Engineer: The target is a gammaproteobacterial TIGR03668 family PPOX class F420-dependent oxidoreductase: MPAASTPPAWALESAVARLATTDGERPHVVPVVFCELDGALVIPVDGKRKSGARLKRLRNIERNAAVAVLIDRYSEDWSELRWTRIDGRAEIVASDDATRAALEAKYAQYEHVEIGTTAIRITIECVTSWSAKGYG

The starting binder is a nanobody: QVQLVESGGGLVQAEGSLRLSCLVSGDVSKIYFMGWYRQAPGKQREFVARITSNNRTGYADSVRGRFTISKDNSKKTLYLQMGSLQPEDTAVYYCRLRTSYDYWGQGTQVTVSS

Backbone model:
Amino acid sequence: MPAASTPPAWALESAVARLATTDGERPHVVPVVFCELDGALVIPVDGKRKSGARLKRLRNIERNAAVAVLIDRYSEDWSELRWTRIDGRAEIVASDDATRAALEAKYAQYEHVEIGTTAIRITIECVTSWSAKGYG
Amino acid sequence: QVQLVESGGGLVQAEGSLRLSCLVSGDVSKIYFMGWYRQAPGKQREFVARITSNNRTGYADSVRGRFTISKDNSKKTLYLQMGSLQPEDTAVYYCRLRTSYDYWGQGTQVTVSS
């Protein structure tokens, strides 16, 4: 049983993560919303820019599926600092009803905002966590 | 077969209170959230309140501070406690259960007179 493959609850409950992708030459990092579904992370995306050009993170994933997701909690009390990094492999998929339900549950904003029809699904390979209080 | 049955609606004077209930029956898969929505005549259905399976709550701005959503898992019942009711709260109130499927009740009428 891979005991280190489950992100901590505080990280999964966080509203924003940072998604890192690369074409092998240049790193690309953007903030994303996300949910956990069936042990994977799912990130909704709009399928196109205004110009019709494909998003850089999507082009990166098509060339190199290796991704990282960073979730942190900053506090002015530095004894409360923590972060979790999730290393995994991404694929581009169509959103299904379970994905939309999970996102709606996490973000009340989706009562009024459309959920993108495309998603990035990340299969988790490794979870690394750190905290100032309970380093281990 | 999943069914949602709302109850507790009725006529109440302004500044009054009501408690709505929604009984869930049937075999239900993973629940993502439950919620209350309302529809006044001639208007679109609007969000009122929601509660997730881990008890996180959310409210529309128009009801925040006056309404409280809660659930009792042992009774399979969702509640909406409505206080400080105003005529603009008049609507049919619907219970919603979100799994990978989207279930809705038939609604219960709430009428607030001035």

How does it sit?

Analyst: All structures and binding effects here are computed, not measured. Numbering is sequential along each chain, without an antibody scheme.

The nanobody lies against a mostly helical patch. Its Tyr32, Phe33 and Ser100 cover target alanines, and its Arg50 hydrogen-bonds to the target backbone. Binder Arg96 and Arg98 form salt bridges with acidic side chains, while framework Tyr37 and Phe47 meet target Glu111.

Engineer: In the binder's CDR1, Phe33 rests against target Glu104 and Ala105. What does p.Phe33Tyr do?

Analyst: Predicted binding is weaker, so the start remains the running best. No reliable pose emerges to explain the cost of the added hydroxyl.

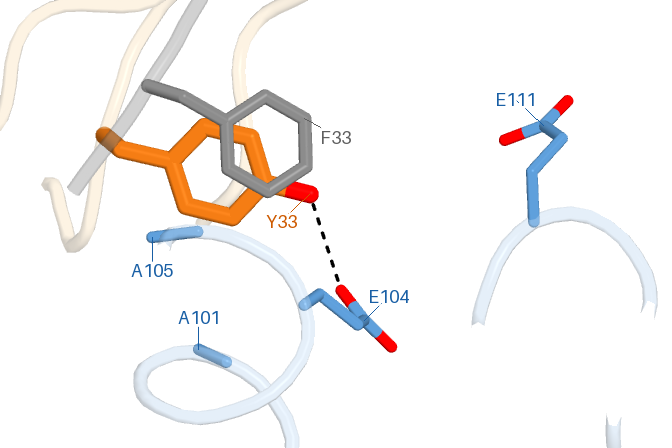
The p.Phe33Tyr edit, with the old side chain gray, the new one orange, and target residues including Glu104 and Ala105 blue. The close-ups each come from a single predicted structure, whose polar contacts are dashed; the text goes by what most predictions agree on, which may be fewer bonds.

Engineer: And p.Ser100Asn in CDR3, where the serine touches target Ala98?

Analyst: It ranks lower and is dropped. Its placement is uncertain, though the site may prefer a small side chain.

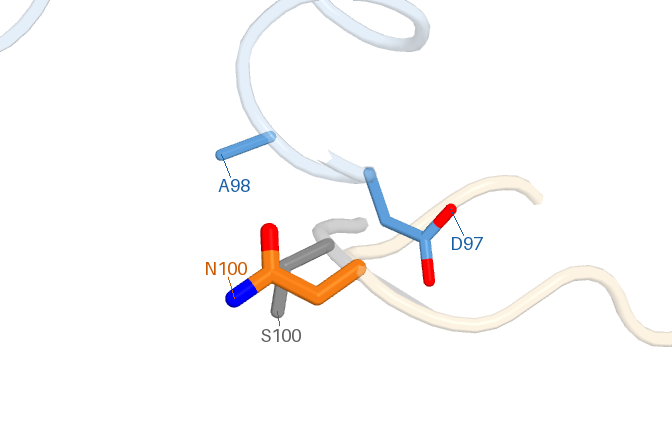
The p.Ser100Asn edit with target Asp97 and Ala98.

Engineer: What about p.Lys30Arg/p.Phe33Tyr? Binder Lys30 has no lasting contact, while Phe33 meets target Glu104 and Ala105.

Analyst: A predicted gain makes this the running best. Binder Tyr33 keeps the packing and hydrogen-bonds to target Glu104, while Arg30 grazes target Leu37. Binder Arg96 loses its salt bridge to target Glu111. The new hydrogen bond may help, but tyrosine alone ranks lower and arginine is untested alone, so the credit belongs to the pair.

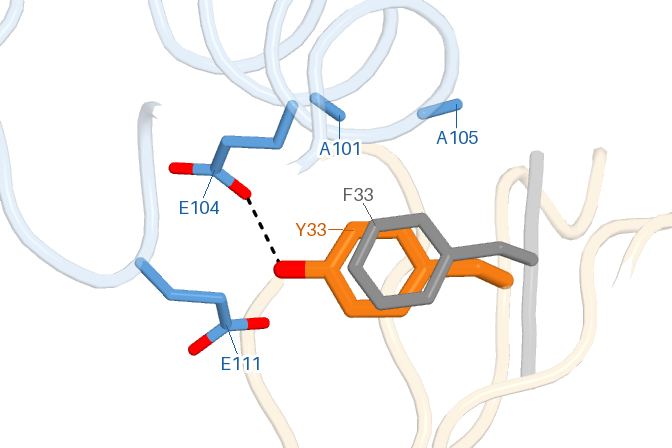
The p.Phe33Tyr edit with target Ala101, Glu104, Ala105 and Glu111.

Engineer: Binder Arg56, in CDR2, has no consistent target partner. How does p.Arg56Lys fare?

Analyst: It is expected to help and carries forward. The lysine also lacks a consistent partner in this model, so contacts don't explain the gain.

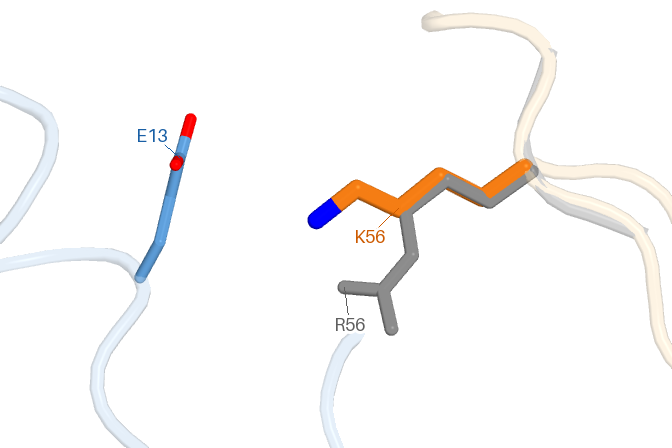
The p.Arg56Lys edit with target Glu13.

Engineer: Binder Tyr33 now bonds to target Glu104 and leans on Ala105. What happens with p.Tyr33Trp?

Analyst: The modelled interaction gets much weaker, and tyrosine stays. There is no dependable pose, but tryptophan lacks the hydroxyl and may be too bulky against this helix.

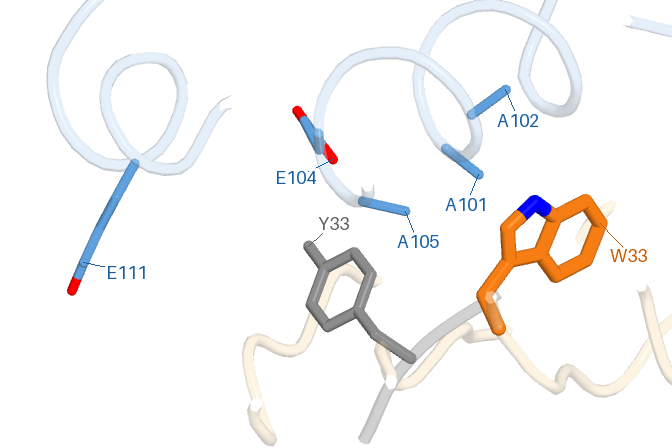
The p.Tyr33Trp edit with target Ala101, Ala102, Glu104 and Ala105.

Engineer: And p.Gly58Asn, at a CDR2 glycine without regular target contact?

Analyst: That brings a large predicted loss on this background and is set aside. The variant cannot be placed reliably, leaving the cause open.

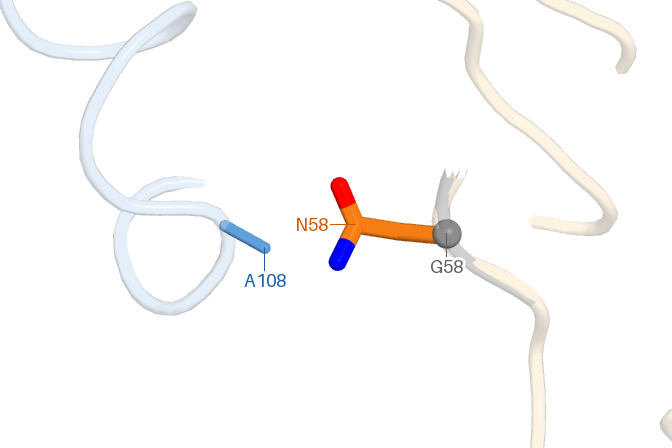
The p.Gly58Asn edit laid onto the earlier pose, with target Ala108.

Engineer: Consider p.Arg50Gln/p.Arg98Gln. Binder Arg50 bonds to the backbone of target Glu104 and Ala105 and touches Ala108. Binder Arg98 pairs with target Glu104 and covers Ala101, though it lies near the target's positive Arg100.

Analyst: The variant ranks far lower, so both arginines stay. Its pose is unresolved. Shorter, neutral glutamines probably sacrifice reach and attraction to this acidic patch, outweighing any relief from repulsion, but neither edit is isolated.

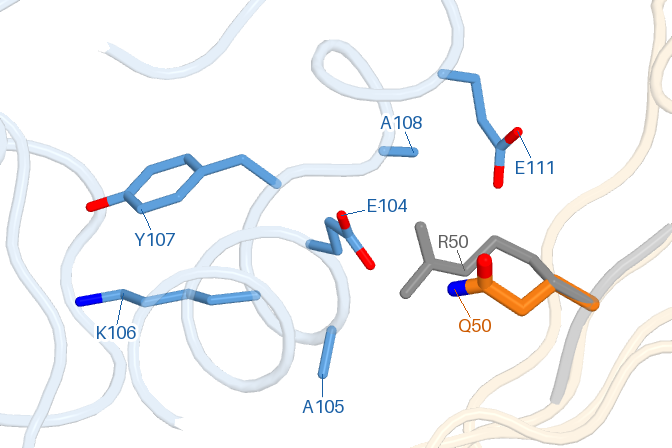
The p.Arg50Gln edit laid onto the earlier pose, with target Glu104, Ala105 and Ala108.

Engineer: What of p.Tyr32Lys/p.Lys56His? Binder Tyr32 covers target Leu37, Ala101 and Ala102, while Lys56 has no settled contact.

Analyst: Predicted binding is far weaker, and neither edit is kept. No trustworthy pose results. A charged lysine plausibly suits that nonpolar patch less than a ring does, though the histidine may contribute.

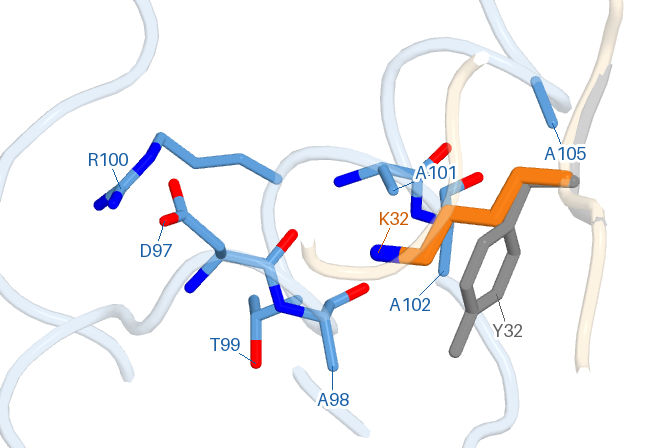
The p.Tyr32Lys edit laid onto the earlier pose, with target residues including Ala101 and Ala102.

Engineer: How about p.Tyr32Arg/p.Thr52Lys/p.Thr99Leu? Binder Tyr32 covers that same patch, Thr52 meets target Ala105, and Thr99 brushes target Ala101.

Analyst: The predicted loss is large, so the running best stands. Long, charged side chains may fit poorly over the alanines, but with combined edits and an uncertain pose, that is only an inference.

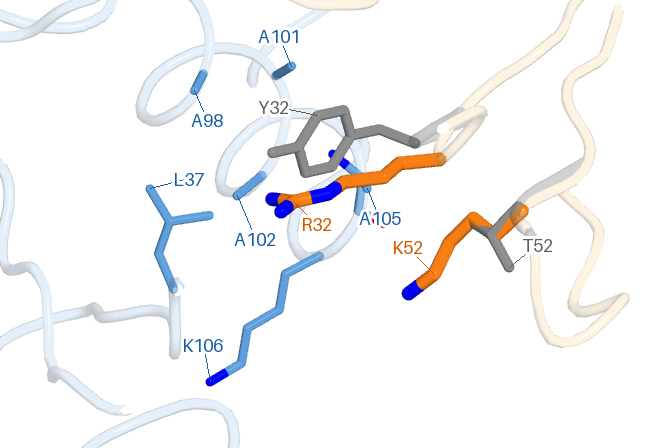
The p.Tyr32Arg/p.Thr52Lys edits laid onto the earlier pose, with target Leu37, Ala101, Ala102 and Ala105.

Engineer: And p.Arg50Thr/p.Thr99Asp/p.Ser100Gln? Binder Arg50 holds the target backbone, Thr99 skims target Ala101, and Ser100 touches target Ala98.

Analyst: Together they are expected to hurt greatly, and all are dropped. The geometry is unclear. Threonine may fall short of the backbone, aspartate may repel the acidic surface, and glutamine may crowd target Ala98.

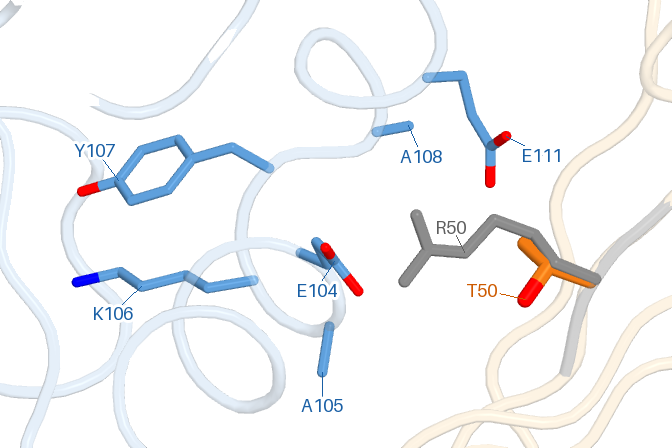
The p.Arg50Thr edit laid onto the earlier pose, with target Glu104, Ala105 and Ala108.

Engineer: What does p.Tyr32Phe do to the ring over target Leu37, Ala101 and Ala102?

Analyst: Predicted binding is essentially unchanged, so the running best keeps tyrosine. Phenylalanine covers the same residues, suggesting that the ring does the work and the hydroxyl is dispensable.

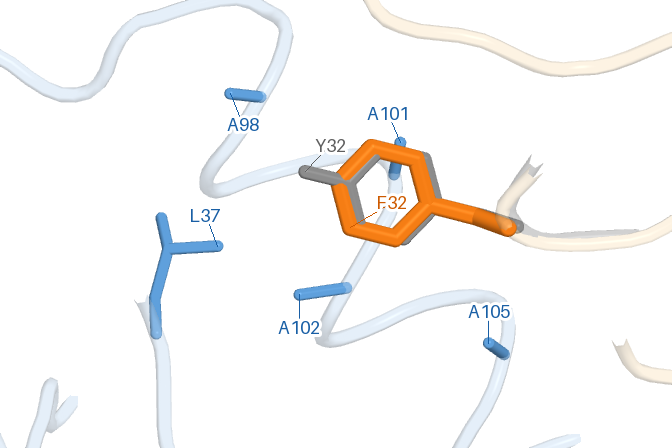
The p.Tyr32Phe edit with target Leu37, Ala101 and Ala102.

Engineer: Consider p.Tyr32Phe/p.Thr57Leu/p.Tyr101Ser. Binder Tyr32 sits on that patch, while binder Thr57 and Tyr101 have no persistent target contacts.

Analyst: This ranks higher and becomes the running best. Binder Phe32 preserves the packing, Leu57 and Ser101 remain unengaged, and Arg50 gains a salt bridge to target Glu111. Since phenylalanine alone is neutral, the other edits may act indirectly, perhaps through loop shape, but their shares are unknown.

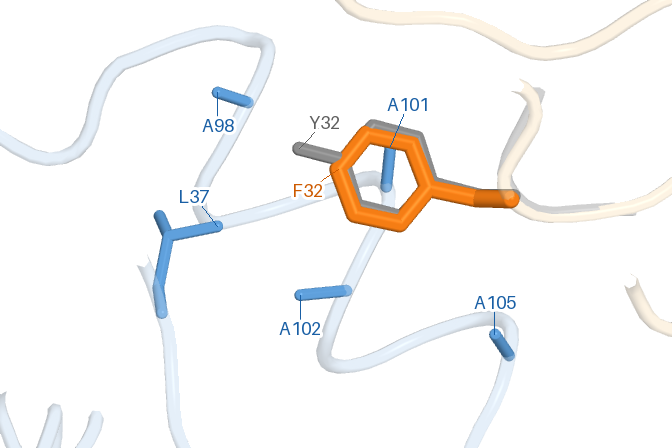
The p.Tyr32Phe edit with target Leu37, Ala98, Ala101, Ala102 and Ala105.

Engineer: What about p.Tyr33Leu/p.Arg50Gln/p.Thr99Ser? Binder Tyr33 bonds to target Glu104, Arg50 engages the target backbone and Glu111, and Thr99 lightly touches target Ala101.

Analyst: The modelled interaction gets far weaker, and nothing carries forward. No convincing pose appears. Losing the tyrosine's hydrogen bond together with the arginine's reach and charge is a plausible cause.

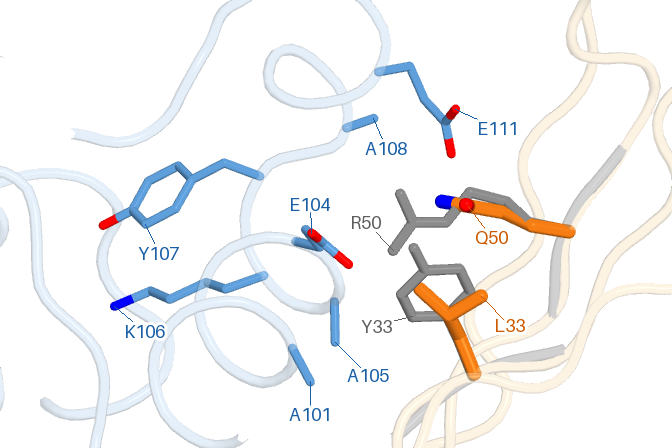
The p.Tyr33Leu/p.Arg50Gln edits laid onto the earlier pose, with target Glu104, Ala105, Ala108 and Glu111.

Engineer: And p.Gly58Asn/p.Ser100Ala? Binder Gly58 has no regular partner, and Ser100 rests on target Ala98.

Analyst: Predicted binding is stronger, so both join the running best. Binder Asn58 now lies against target Ala108, and Ala100 keeps the contact with target Ala98, although Arg50 loses its salt bridge to target Glu111. Better packing may explain it. Asparagine alone ranks far lower on an earlier background, so its effect seems to depend on the alanine or the intervening edits.

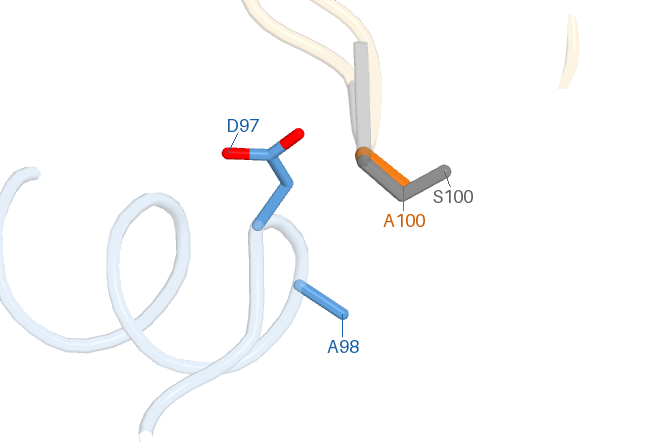
The p.Ser100Ala edit with target Asp97 and Ala98.

Engineer: How does p.Val28Ile/p.Phe32Tyr/p.Tyr33Phe fare? Binder Val28 has no stable contact, Phe32 covers target Leu37, Ala101 and Ala102, and Tyr33 bonds to target Glu104.

Analyst: It gives a predicted loss and is discarded. Binder Ile28 stays unengaged, Tyr32 trades target Leu37 for Ala105, and Phe33 keeps its packing without the hydrogen bond. That missing bond may matter on this background, though the edits cannot be separated.

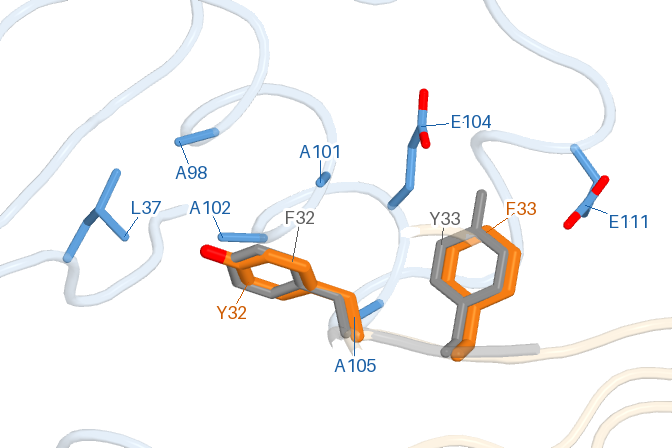
The p.Phe32Tyr/p.Tyr33Phe edits with target Leu37, Ala101, Ala102, Glu104 and Ala105.

Engineer: Which design is best overall?

Analyst: The one carrying p.Lys30Arg/p.Tyr32Phe/p.Phe33Tyr/p.Arg56Lys/p.Thr57Leu/p.Gly58Asn/p.Ser100Ala/p.Tyr101Ser: QVQLVESGGGLVQAEGSLRLSCLVSGDVSRIFYMGWYRQAPGKQREFVARITSNNKLNYADSVRGRFTISKDNSKKTLYLQMGSLQPEDTAVYYCRLRTASDYWGQGTQVTVSS

It ranks far higher than the start. Its interface is confidently predicted and includes a hydrogen bond from binder Lys56 to the backbone of target Lys106.

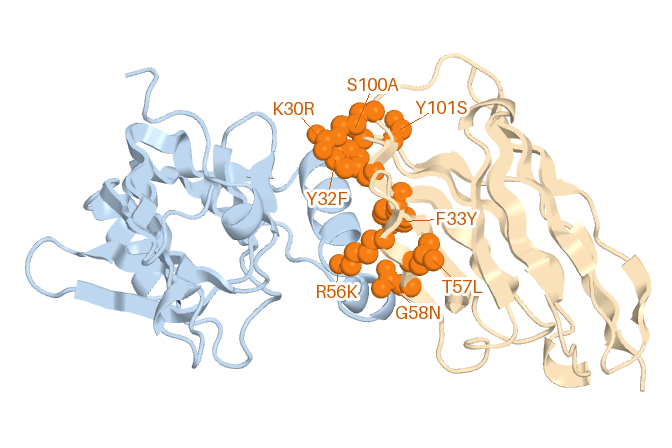
The final complex, with the target pale blue, the binder pale orange, and side chains that differ from the start as orange spheres.

Engineer: What does this target want from a binder?

Analyst: The predictions favor nonpolar cover for its alanines and polar partners for its glutamates. On the binder, that means an aromatic ring at 32 over target Leu37, Ala101 and Ala102, and Tyr33, accompanied by Arg30, bonding to target Glu104. They favor keeping binder Arg50 for the helix backbone, Arg98 for target Glu104, and Tyr37 and Phe47 against target Glu111, though those framework residues are never varied. A small Ala100 and Asn58 are favored together, against target Ala98 and Ala108 respectively.

They disfavor tryptophan at binder position 33 and asparagine at 100, along with combinations that put positive charge at 32 or replace Arg50 with something shorter and neutral. Edits are best judged in context, since a predicted loss alone can be part of a predicted gain in combination.